Client: What is the target, and where is the site?

Consultant: It is an OB-fold nucleic acid binding protein (tRNA/helicase-type) from Methanococcus maripaludis, possibly just one domain. The site spans a helical stretch, neighboring strands and the N-terminus.

Client: The target sequence is: MYNLQKIGEIDQSLIENKIAIIGTVIGLENDENYDKLEIEDASGKIIISKDKSVKLTTGSRILAFGTLKITPKGLIIFSEAIVDISESSPKLLGKFMEKIKNYEI

The starting 64-residue minibinder is: MSEEEELLEKAFEKAVKIMKENPDLGLAEVFIQEKPDELLAALIFKDKDGNLVMAEPIRVKKKN

A model of the two together, with the target as the first chain:
């Protein structure tokens, strides 16, 4: 389970913890092995690493999850996956909600 | 079974399992993304204190 954090509430106490964030991509930096994204929410900004196979643009709203690490440049999330929630499928979401609605919990 | 149907079944089963194992968690948000090579579902739960927690996303690989 990943704790969903406001970016401004992420600090050194969460290092090595599994965390998730929701925010907007405001910057992209390509690197030899992986790419870095700058993500912003109302509370702050953070850098996350992503696999090069994940394709994103600035302005995309995302849900990212991974492990918080400390680097010489500061705190960074090493992402395990990224969901582009501005491209979420309303059709599939609707079908899922129908299945959940029919379940008593 | 289609990839869409497999994703929905896996996501449903995971949501039910988590709520059964954690009676204080309710399903709060769901995001489903169609990527070029996979389908992905993210499940977000809220506990009794209002804290949000996320399970590992469900992925179903698409066939070319």
């Amino acid at each position: 389970m990943y704790n969903l954090q406001k970016i401004g509430e992420i600090d050194q106490s969460l290092i090595e913890n599994k965390i998730a964030i929701i925010g907007t991509v405001i910057g992209l930096e390509n690197d030899e092995n992986y790419d870095k994204l700058e993500i912003e929410d109302a509370s702050g900004k953070i850098i996350i690493s992503k696999d090069k196979s994940v394709k994103l643009t600035t302005g995309s709203r995302i849900l990212a999850f991974g492990t918080l690490k400390i680097t010489p440049k500061g705190l960074i999330i090493f992402s395990e996956a990224i969901v582009d929630i501005s491209e979420s499928s309303p059709k599939l979401l609707g079908k899922f909600m129908e299945k959940i609605k029919n379940y008593e919990i | 079974m289609s990839e869409e149907e497999e994703l929905l079944e896996k996501a449903f089963e995971k949501a039910v399992k988590i709520m059964k194992e954690n009676p204080d968690l309710g399903l709060a948000e769901v995001f489903i993304q169609e990527k070029p090579d996979e389908l992905l579902a993210a499940l977000i739960f809220k506990d009794k204190d209002g804290n949000l927690v996320m399970a590992e996303p469900i992925r179903v690989k698409k066939k070319n």

Consultant: None of these binders has been made or tested; structures and binding effects alike are predictions. Each round edits the incumbent, the best design so far, and is compared with it.

Client: The first edit is p.Ala55Ile, in binder strand 3, where alanine grazes target Met1 and Tyr2. What happens?

Consultant: Predicted affinity holds level. Isoleucine rests against Met1, but binder Ile44 leaves target Leu4, so gains and losses may cancel.

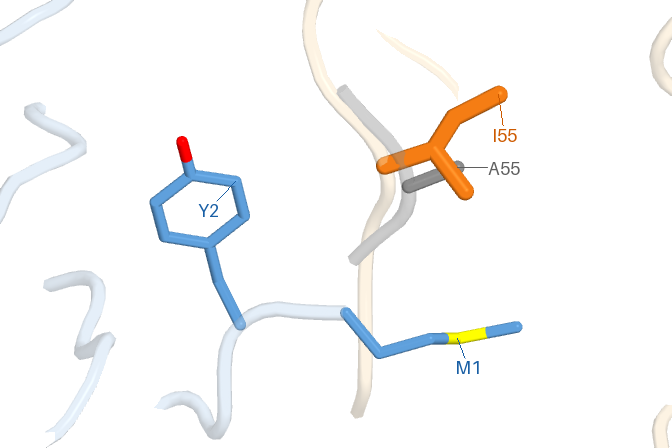
The p.Ala55Ile edit near target Met1 and Tyr2, with the old side chain gray, the new one orange and target residues blue. In every panel, a dashed line is a polar contact in that particular model; only those that persist from model to model count as bonds in the text.

Client: And p.Glu9Ile/p.Ile32Thr? Helix residue Glu9 forms a salt bridge with target Lys99. Ile32, in strand 1, hydrogen-bonds through its backbone to target Ser88 and Ser89 and touches Leu92.

Consultant: Predicted affinity falls, and the binder's placement is too uncertain to read contacts. Losing either the charge pair or hydrophobic bulk could be responsible.

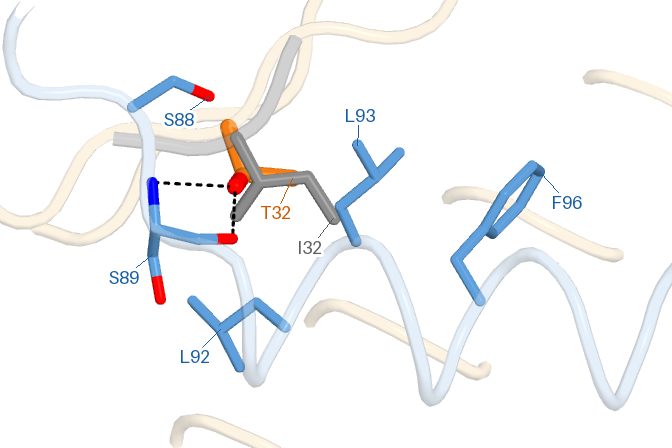
The p.Ile32Thr edit with target Ser88, Ser89, Leu92 and Phe96.

Client: What about p.Ala11Ser, where the helix meets target Phe96?

Consultant: There is little change in predicted affinity. Serine still touches the ring, probably because it is nearly as small as alanine.

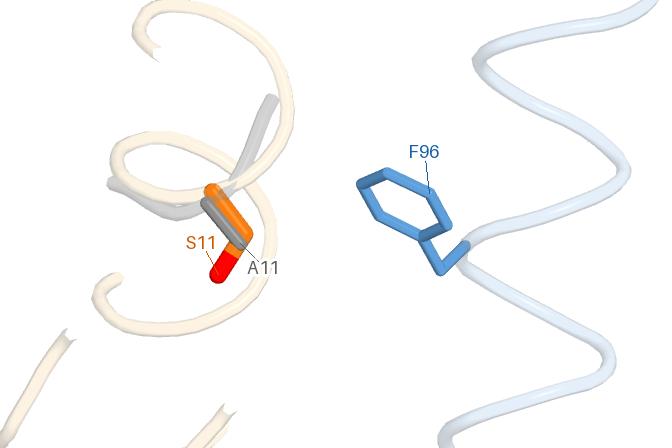
The p.Ala11Ser edit beside target Phe96.

Client: Next is p.Phe12Ile/p.Met54Glu. Phe12, in the helix, lies against target Lys99, Ile100 and Tyr103. Met54 pairs backbones with target Tyr2 and contacts Ala20, Leu63 and Phe65.

Consultant: Predicted affinity decreases, with no reliable binding arrangement. A charge on that hydrophobic patch is plausibly costly, but so is removing the aromatic ring.

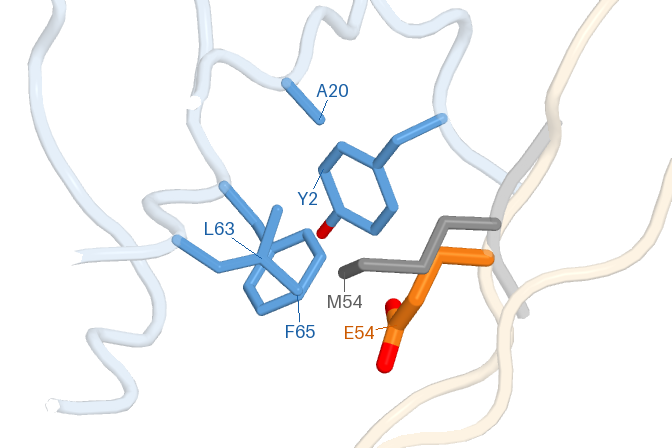
The p.Met54Glu edit with target Tyr2, Ala20, Leu63 and Phe65.

Client: How does p.Asn51Asp fare? This loop asparagine has no lasting target contact.

Consultant: Predicted affinity stays about the same. Aspartate finds no partner either, which likely explains it.

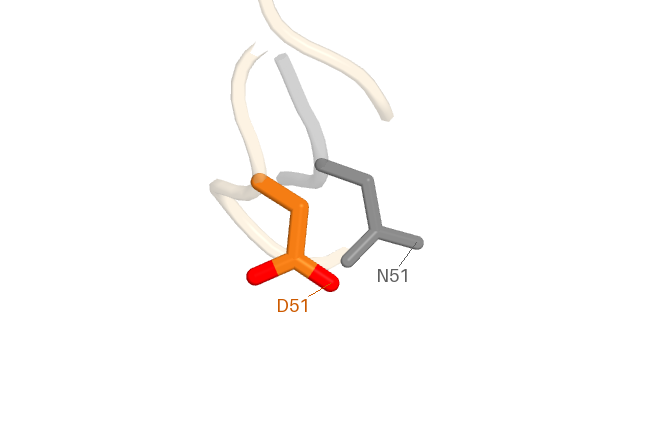
The p.Asn51Asp edit, with no target residue near enough to draw.

Client: What of p.Leu8Trp/p.Glu9Lys? Helix residue Leu8 nestles among target Leu92, Lys95, Phe96 and Lys99, and Glu9 pairs with Lys99.

Consultant: Predicted affinity falls, and the modelled complex is unreliable. Tryptophan may crowd the site, or lysine may repel Lys99; the round cannot separate them.

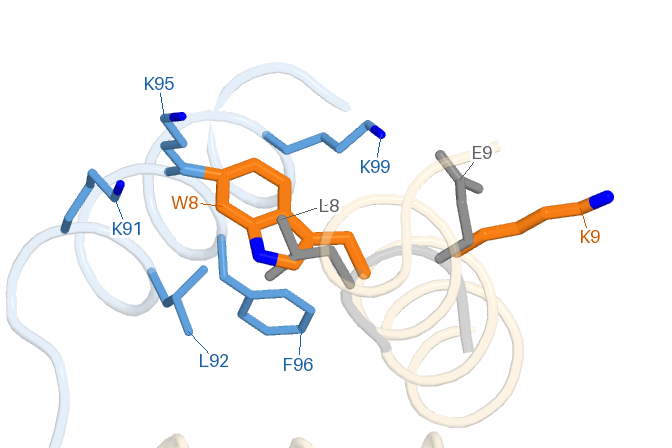
The p.Leu8Trp/p.Glu9Lys edits near target Leu92, Lys95, Phe96 and Lys99.

Client: Now p.Ile32Met/p.Met54Phe. Ile32 touches target Leu92, and Met54 covers target Ala20, Leu63 and Phe65.

Consultant: The pair leaves predicted affinity essentially unchanged. Both keep their backbone hydrogen bonds. Met32 shifts to target Leu93 and Phe96, while Phe54 adds target Leu4. Both sites seem to accept other hydrophobic shapes.

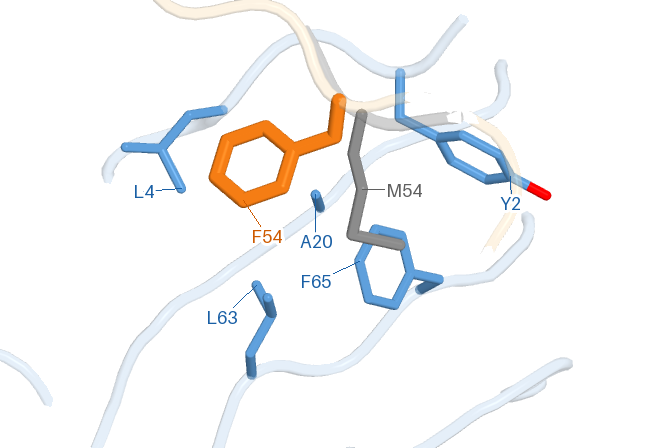
The p.Met54Phe edit with target Leu4, Ala20, Leu63 and Phe65.

Client: And p.Glu9Asp, shortening the partner of target Lys99?

Consultant: Predicted affinity is steady. Aspartate keeps the salt bridge, presumably because lysine is flexible. The starting design remains the incumbent.

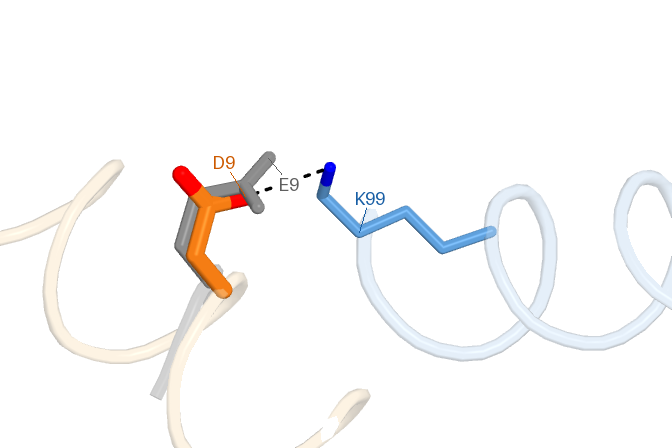
The p.Glu9Asp edit beside target Lys99.

Client: What does p.Ala11Val/p.Gln33Glu do? Ala11 touches target Phe96. Gln33, in strand 1, leans on target Asp84 and hydrogen-bonds to its backbone.

Consultant: Predicted affinity rises sharply, and both edits enter the incumbent. Val11 offers Phe96 more hydrophobic surface. Glu33 keeps the hydrogen bond, though its charge sits near Asp84's like charge. Elsewhere, binder Ile18 reaches target Met1 and binder Ala42 reaches target Leu63. The fit may improve overall, but neither edit can take sole credit.

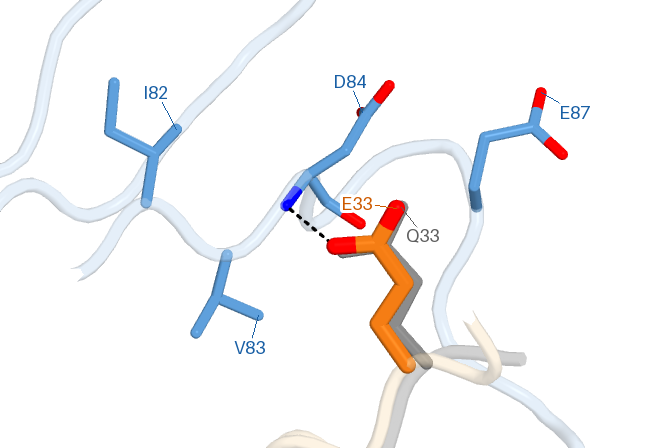
The p.Gln33Glu edit with target Val83, Asp84 and Glu87.

Client: Then p.Glu33Asp, where glutamate holds target Asp84's backbone?

Consultant: Predicted affinity decreases. Aspartate retains that bond and touches target Val83, so local contacts do not explain the loss. Its shorter reach may shift the binder, whose Ile18 leaves target Met1.

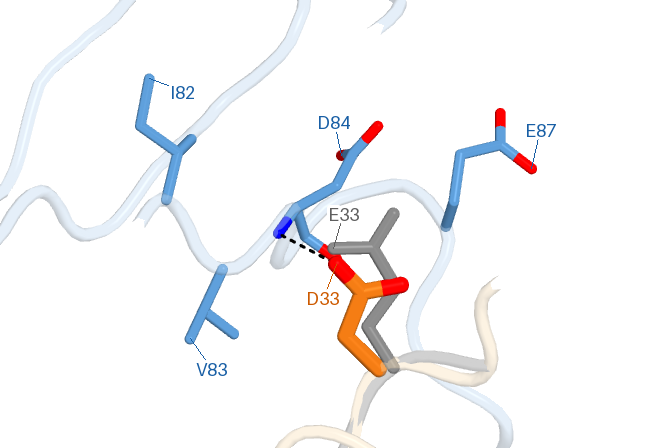
The p.Glu33Asp edit near target Val83 and Asp84.

Client: How about p.Glu9Trp, replacing the acid paired with target Lys99?

Consultant: Predicted affinity hardly moves. Tryptophan makes no persistent contact, so the salt bridge appears dispensable. That casts suspicion on p.Ile32Thr in the second round, without proving it responsible.

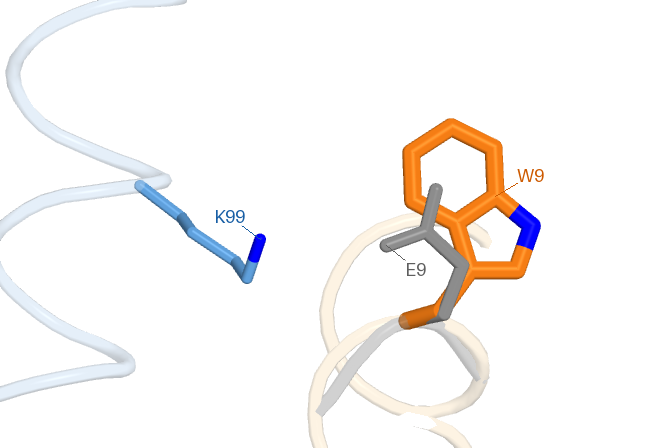
The p.Glu9Trp edit with target Lys99.

Client: Next, p.Ile44Ala. This strand 2 isoleucine sits against target Leu4 and Leu63.

Consultant: Here predicted affinity falls steeply. Alanine reaches neither leucine, and neighboring contacts rearrange. The larger side chain probably fills a hydrophobic space and may also brace the binder's sheet.

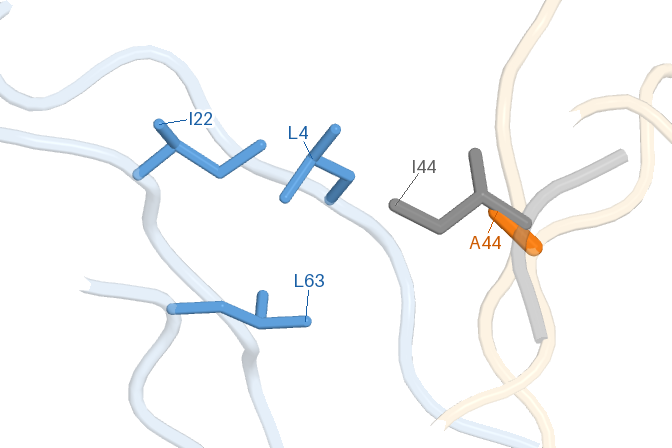
The p.Ile44Ala edit with target Leu4, Ile22 and Leu63.

Client: And p.Glu56Gln? In strand 3, Glu56 touches target Phe65 and lies near the like charge of target Glu80.

Consultant: Predicted affinity increases greatly, making this the incumbent. Gln56 rests on target Met1 and hydrogen-bonds to its backbone, while binder Phe12 and Ala15 gain contact with target Phe96. The neutral amide likely relieves repulsion and supplies a hydrogen-bond donor that glutamate lacks.

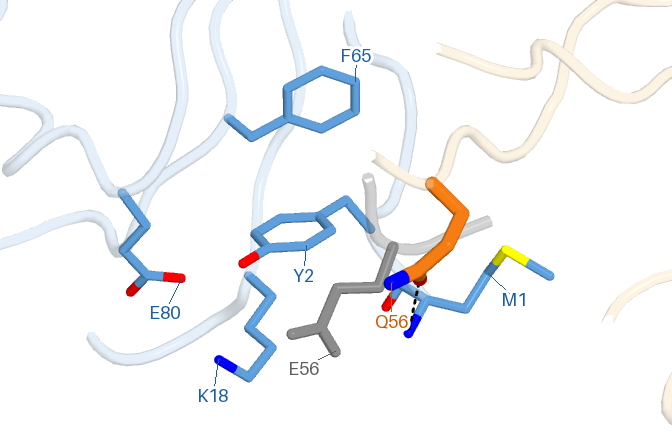
The p.Glu56Gln edit with target Met1, Phe65 and Glu80.

Client: What about p.Leu52Ala? This loop leucine now only brushes target Leu4.

Consultant: Predicted affinity is much the same. Alanine also just skims Leu4, suggesting the extra bulk contributes little.

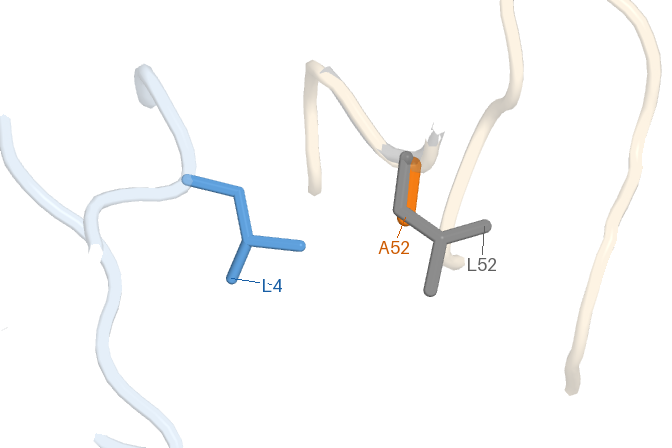
The p.Leu52Ala edit beside target Leu4.

Client: Consider p.Glu33Gln/p.Gln56Glu. Glu33 touches target Asp84 and Glu87, and Gln56 holds target Met1. Each hydrogen-bonds to the target's backbone.

Consultant: A large decrease in predicted affinity follows. Gln33 keeps its bond and packing, whereas Glu56 abandons Met1 and returns near Glu80. Given the previous round at 56, that reversal probably accounts for much of the loss; position 33's share is unresolved.

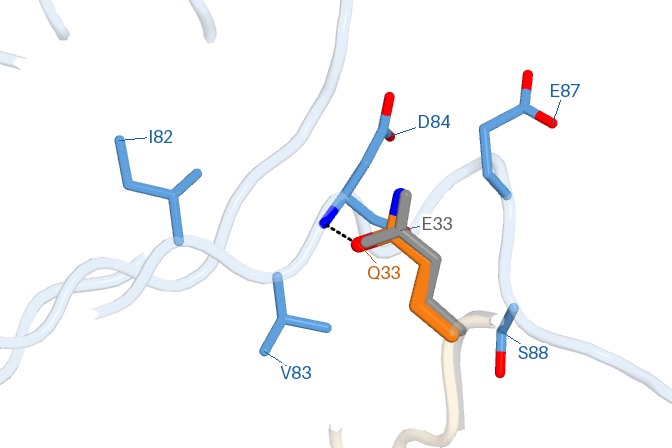
The p.Glu33Gln edit near target Asp84 and Glu87.

Client: And p.Glu4Tyr/p.Leu8Gln in the helix? Glu4 forms salt bridges with target Lys91 and Lys95 and touches Leu92. Leu8 contacts target Lys95, Phe96 and Lys99.

Consultant: Predicted affinity falls. Tyr4 keeps Leu92 but cannot form salt bridges, and polar Gln8 makes only glancing contact. Either change could loosen the helix's hold.

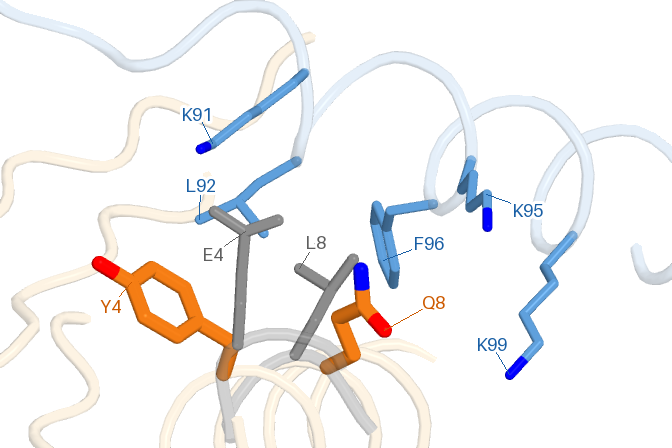
The p.Glu4Tyr/p.Leu8Gln edits near target Lys91, Leu92, Lys95 and Phe96.

Client: Which design is best overall?

Consultant: The incumbent carrying p.Ala11Val/p.Gln33Glu/p.Glu56Gln. Its predicted affinity is far above the start's, and its interface is confidently modelled. Its sequence is: MSEEEELLEKVFEKAVKIMKENPDLGLAEVFIEEKPDELLAALIFKDKDGNLVMAQPIRVKKKN

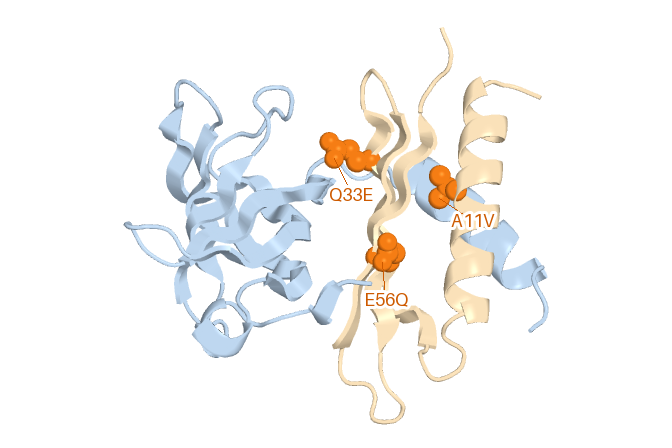
The final complex, with the target pale blue, the binder pale orange and the changed side chains as orange spheres.

Client: So what does this target want from a binder?

Consultant: The predictions favor hydrophobic helix residues, Leu8, Val11 and Phe12, around target Phe96, with Glu4 facing target Lys91 and Lys95, although the evidence for those side chains comes from paired edits. They also favor backbone pairing: binder Ile32 with target Ser89, and binder Val53 and Ala55 with target Leu4 and Tyr2, a register shifted by one from the start.

The clearest single-edit preferences are a bulky hydrophobic residue at binder position 44, against target Leu63, neutral glutamine at 56, and glutamate over aspartate at 33. Binder positions 9, 51 and 52 look more forgiving.

The predictions argue against trimming Ile44 or placing an acid at 56 near target Glu80, and, less certainly, against polar replacements at binder positions 8, 32 and 54.